The starting design is a nanobody that sits against the helices and a neighbouring strand of a type II toxin-antitoxin RelE/ParE family toxin from Pseudomonadota.

Target: MPRVDLTHDADDDLEKIFDHLARFDAKNAAAKVREIHRELSVLAQSPMIGRPLSGDIRELLIGKRPHGYTARYRYTRGGIVLILSIRSQRQG

Starting nanobody: QVQLVESGGGLVQAEGSLRLSCLVSGDIFDIYSLGWYRQAPGKQREFVARINSAGRTYYADSVRGRFTISKDNSKKTLYLQMGSLQPEDTAVYYCRLGIYRSYWGQGTQVTVSS

Predicted starting complex, target first:
């Protein structure tokens, strides 16, 4: 099964998400970030579940509208699932 | 509030080993990247090792193969296992949580005698 790794940018995205949410509710912020990690871990078993975007880039929807997130990732055969970015689904 | 407390520093002879610990208070240990930095007298603080939220590790070239970063989520503790220590490793070692908005410990002194 492929490993799921985060790029520096994706890791930074998660920290920004936590910091933003924590201004309103620190307990909920931590829970949301843990949820994102759990959803990303699904890609270890099902790396092709995200919808294709361009080339080997795919997009995974995390959580339920309107409070969900979108992870863009790269997967190559026999390789690593590499999380490139994590963005809020809400475009405000 | 977030507090980082380093421990495990001390005086050791060259080729010796030490294990540094960093206890992180607060319910954010598993969310942020965690790292070790060091600052020798008269020098800039420099990167030593980092472990990101997914568990991926990174090392400065000067310590690769000699130092191992790890963490224990249940104990909310970050570790740095330092082996084959040399006098050039003498520094105050700092624990860091985060990359964009970061938190620092107060540091623990490591002194390696020849």

Numbering is sequential along each chain. In CDR1, I28, I31 and Y32 gather around target F18, while D27 and D30 form salt bridges with target R34. CDR2 reaches the strand at target D5 and L6, and CDR3 lies along target H8, E15 and K16. All structures and outcomes here are computed, and none has been confirmed by experiment.

## Candidate 1: CDR1

With I31S/Y32K/S33P, predicted affinity decreases. No reliable pose emerges. The original residues cover target F18, A30 and V33 and hydrogen-bond to D11, E15 and D19, so lost nonpolar surface and a proline-constrained backbone could both contribute.

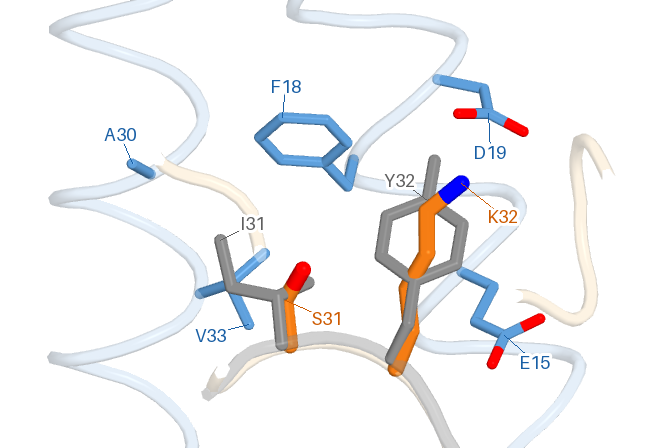
I31S and Y32K, overlaid on the earlier pose near target F18, A30 and V33, with old side chains gray, new ones orange and target residues blue. Only one of the repeated predictions is pictured each time, with dashes for its possible hydrogen bonds; the text goes by what most predictions agree on, which may be fewer bonds.

## Candidate 2: Position 56

R56Y increases predicted affinity and becomes the current lead. The CDR2 arginine forms a salt bridge with target D5 but sits near the positively charged R3. Tyrosine lies against target R3, V4 and D5, and binder N52 and Y58 gain hydrogen bonds to D5. Relief of repulsion probably helps outweigh the lost salt bridge and two lost CDR1 hydrogen bonds.

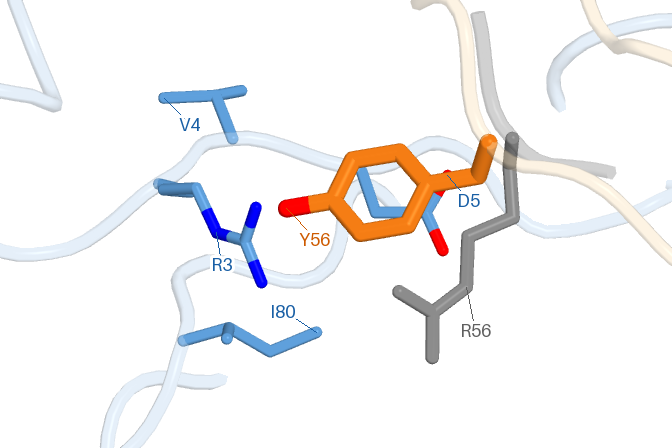
R56Y beside target R3, V4 and D5.

## Candidate 3: Position 100

Predicted affinity decreases with Y100F. In the current lead, this CDR3 tyrosine rests on target E15, K16 and D19, with a backbone hydrogen bond to E15. Phenylalanine only grazes D12 and E15, and binder R101 loses its salt bridge to D19. A polar group may suit this charged surface better.

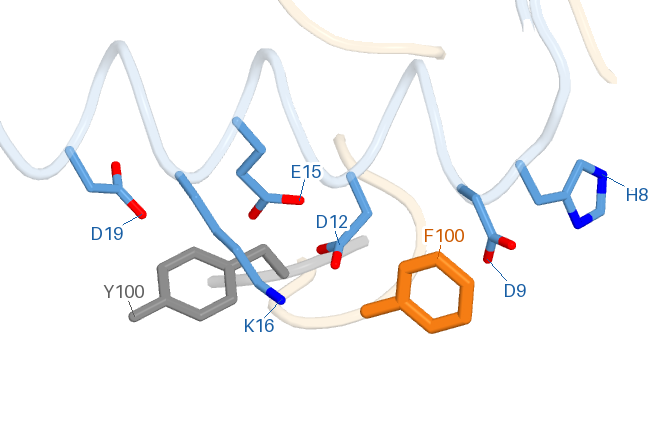
Y100F near target D12, E15, K16 and D19.

## Candidate 4: Positions 52 and 100

N52K/Y100E brings a large decrease in predicted affinity. The complex cannot be modelled with confidence. N52 had hydrogen-bonded to target D5 and the L6 backbone, and glutamate replacing Y100 might be repelled by target E15 and D19, but neither mutation is isolated.

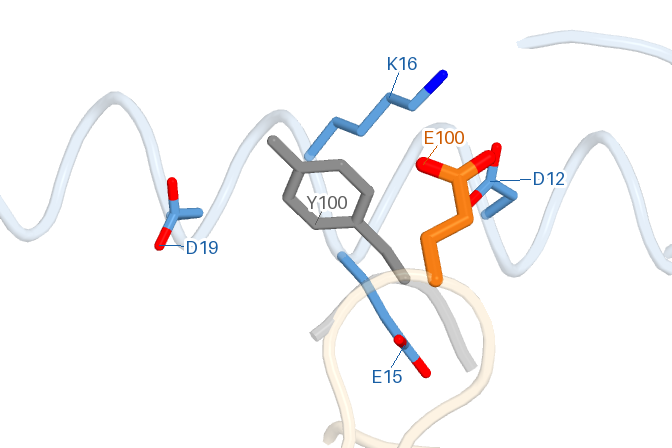
Y100E, overlaid on the earlier pose near target E15, K16 and D19.

## Candidate 5: Positions 58 and 98

Predicted affinity decreases sharply for Y58I/G98E. Its placement is uncertain. Isoleucine cannot reproduce the tyrosine's hydrogen bond to target D5, and glutamate adds bulk and like charge where glycine just brushes target E15. Either could be responsible.

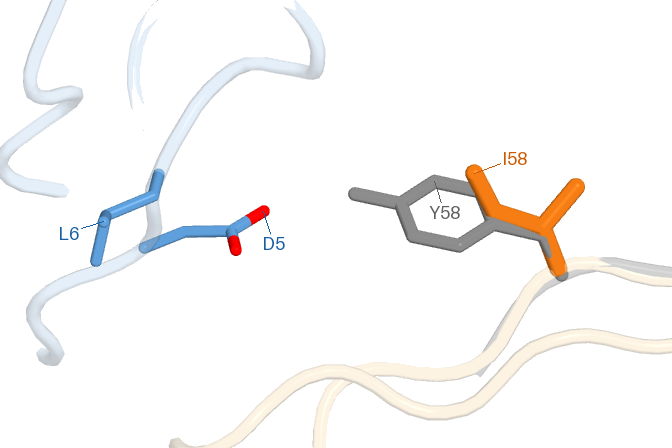
Y58I, overlaid on the earlier pose near target D5 and L6.

## Candidate 6: Positions 54 and 56

A54L/Y56S gives an increase in predicted affinity, and both mutations enter the current lead. Alanine hardly reaches target V4, D5, L6 and H37, whereas leucine packs against all four, plausibly filling space between strand and helix. Serine trades the tyrosine's broad contact for a hydrogen bond to D5. Binder Y32 also regains its bond to target D19.

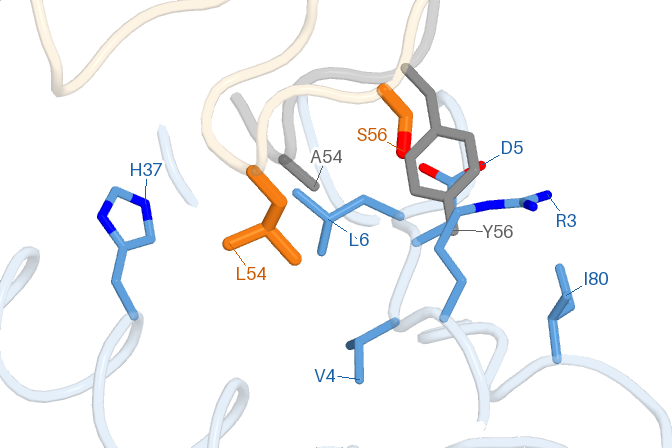
A54L and Y56S among target R3, V4, D5, L6 and H37.

## Candidate 7: CDR1 and CDR2

For Y32H/S33H/N52K, the decrease in predicted affinity is large. This is despite salt bridges from K52 to target D5 and D11 and a hydrogen bond from H33 to D11. H32 keeps target F18 but loses E15 and D19, and binder R50 loses its salt bridge to D11. The new bonds may merely displace better-placed ones.

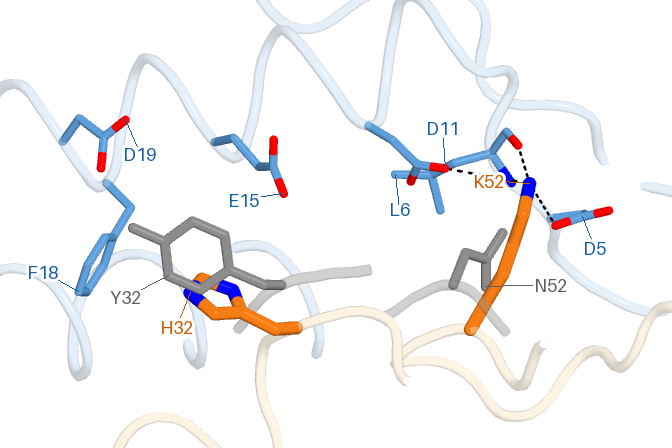
N52K and Y32H with target D5, D11, F18 and D19.

## Candidate 8: CDR2 and CDR3

Predicted affinity increases with S56N/I99L/Y100N, which becomes the current lead. N56 keeps the hydrogen bond to target D5 and adds others to the V4 and L6 backbone, as suits an amide that both donates and accepts. L99 retains target D11 and E15 but leaves H8, while N100 exchanges contacts with E15 and K16 for a hydrogen bond to D12. The gain cannot be assigned to one mutation.

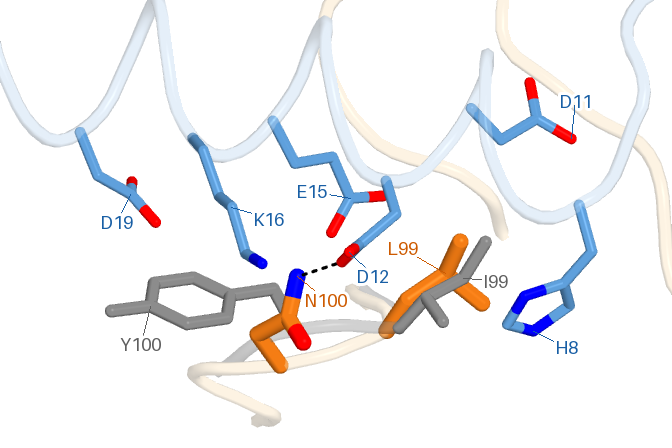
I99L and Y100N along target D11, D12, E15 and K16.

## Candidate 9: Position 99

L99V leaves predicted affinity essentially unchanged, so leucine stays. Valine touches target D11 and D12 instead of D11 and E15, and preserves the backbone hydrogen bond to E15. This position seems to tolerate a smaller aliphatic side chain.

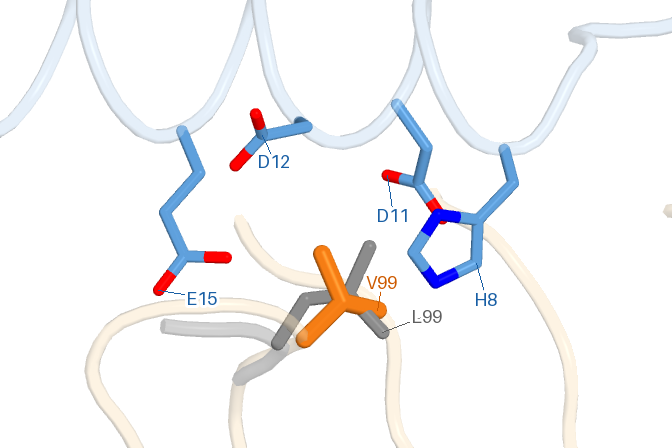
L99V near target D11, D12 and E15.

## Candidate 10: Positions 54, 99 and 100

L54V/L99M/N100L decreases predicted affinity. The shorter V54 keeps target L6 but loses H37, and M99 loses target D11. L100 meets target D12 and K16 and bonds to E15 through its backbone, but lacks the asparagine's bond to D12. These losses may add up.

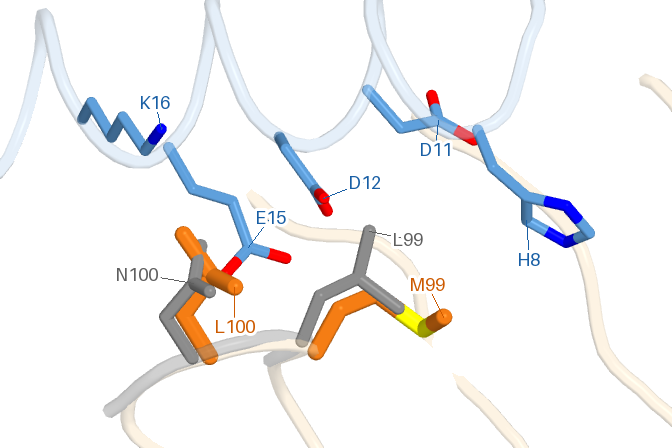
L99M and N100L beside target D11, D12, E15 and K16.

## Candidate 11: Positions 30, 53 and 54

A decrease in predicted affinity follows D30S/S53V/L54Y. Y54 touches more of the strand than leucine and hydrogen-bonds to target H37, but V53 gives up the serine's bond to that histidine. S30 loses the salt bridge to target R34, from which binder D27 and I31 also withdraw. The weakened hold on this helix probably outweighs the added contact.

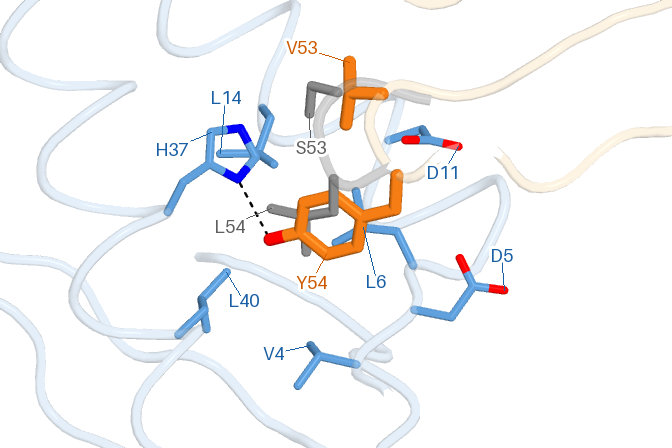
L54Y and S53V near target V4, D5, L6 and H37.

## Candidate 12: Position 31

I31K alone causes a large decrease in predicted affinity. No dependable pose is found. Isoleucine sits against target F18, A30, V33 and R34, so lysine would presumably bring a charge into a mostly hydrophobic patch, next to another positive residue.

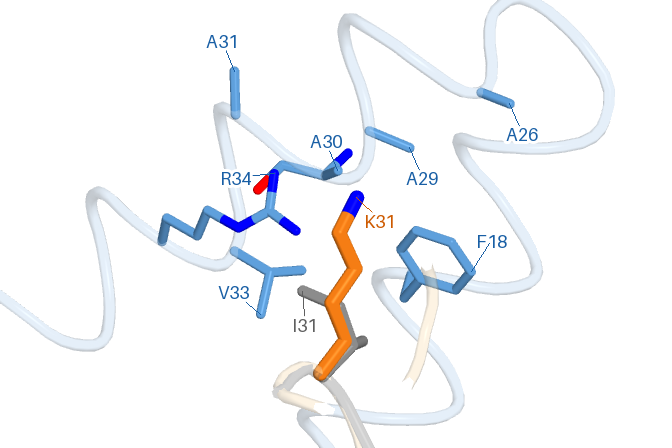
I31K, overlaid on the earlier pose near target F18, A30, V33 and R34.

## Candidate 13: Position 98

With G98N, predicted affinity decreases. Asparagine makes fuller contact with target E15 than glycine does, but binder N52 and L99 both lose target D11, although binder S33 gains a bond to it. A side chain here may shift the surrounding loops.

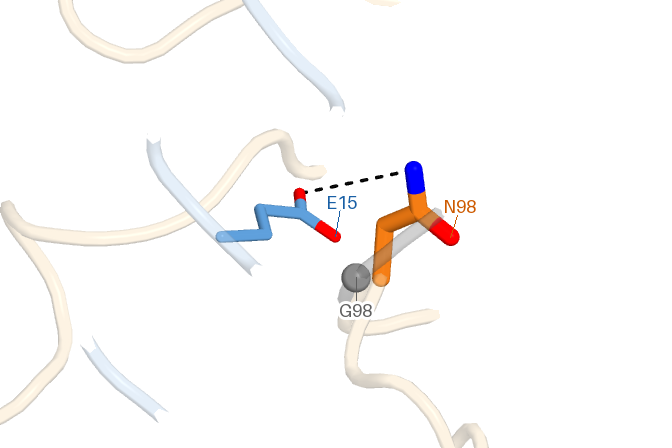
G98N beside target E15.

## Candidate 14: Positions 27, 30 and 31

D27Q/D30E/I31E decreases predicted affinity substantially. Q27 and E30 keep no stable contacts, whereas both aspartates engaged target R34. E31 still meets target F18 and V33 but loses A30 and R34, and its charge probably suits this patch poorly. A new salt bridge from binder R101 to target D19 does not compensate.

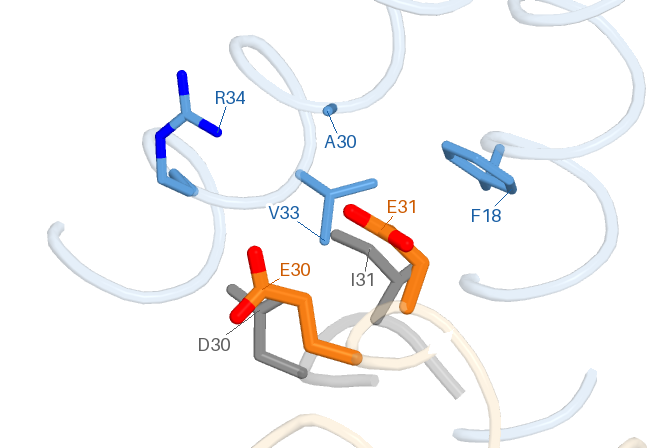
I31E and D30E near target F18, A30, V33 and R34.

## Candidate 15: All three loops

Predicted affinity decreases steeply with I31L/L54E/L99K. Without a trustworthy pose, the cause is unresolved. Charges replace the leucines that contact target L6 and H37 on one side and D11 and E15 on the other, and even the conservative I31L could alter the fit against target F18.

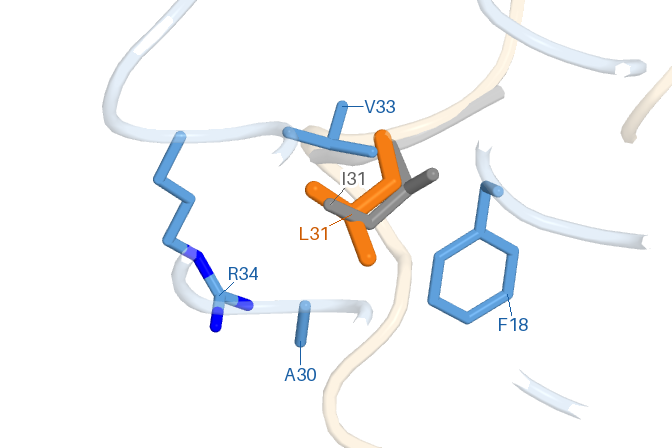
I31L near target F18, A30, V33 and R34.

## Candidate 16: Positions 33, 52 and 58

S33L/N52S/Y58R results in decreased predicted affinity. L33 contacts target D11 but loses the backbone hydrogen bond to E15. S52 and R58 remain only loosely in contact, giving up bonds to target D11 and the L6 backbone, respectively. Binder R50 also loses its salt bridge to D11, suggesting that this polar network has loosened.

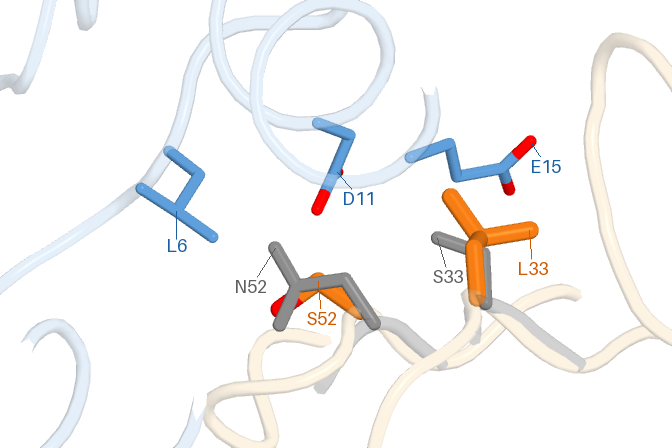
S33L and N52S near target L6, D11 and E15.

## The resulting design

Candidate 8 is the best design overall, carrying A54L/R56N/I99L/Y100N relative to the start. Its predicted affinity is much higher, and its interface is modelled with confidence.

Final nanobody: QVQLVESGGGLVQAEGSLRLSCLVSGDIFDIYSLGWYRQAPGKQREFVARINSLGNTYYADSVRGRFTISKDNSKKTLYLQMGSLQPEDTAVYYCRLGLNRSYWGQGTQVTVSS

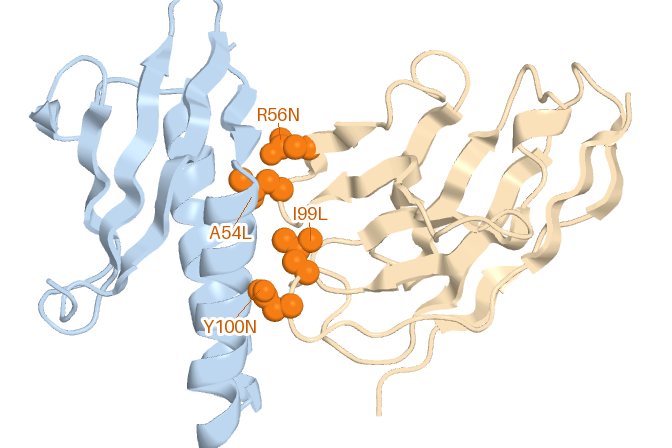
The final complex, with the target pale blue, the binder pale orange and side chains that differ from the start as orange spheres.

The predictions favor hydrophobic cover of the target patch at F18, A30 and V33, supplied by binder I31 with I28 and Y32 alongside, and an aspartate at binder position 30 for target R34. In CDR2, they favor leucine at 54 against target L6 and H37, serine at 53 bonding to H37, and a neutral polar residue at 56, such as asparagine, for the strand at V4 to L6. Binder R50, N52 and Y58 complete the polar network with target D11 and L6. In CDR3, the preference is for glycine at 98, leucine or valine at 99, and a neutral polar side chain at 100.

The predictions argue against charge at binder position 31, arginine at 56 near target R3, and phenylalanine in place of tyrosine at 100. Combinations that put lysine at 52 or a charge at 54, 98, 99 or 100 also fare poorly, although those mutations are not isolated. On this acidic surface, extra salt bridges do not by themselves raise predicted affinity, and the favored changes preserve the hydrophobic contacts of CDR1.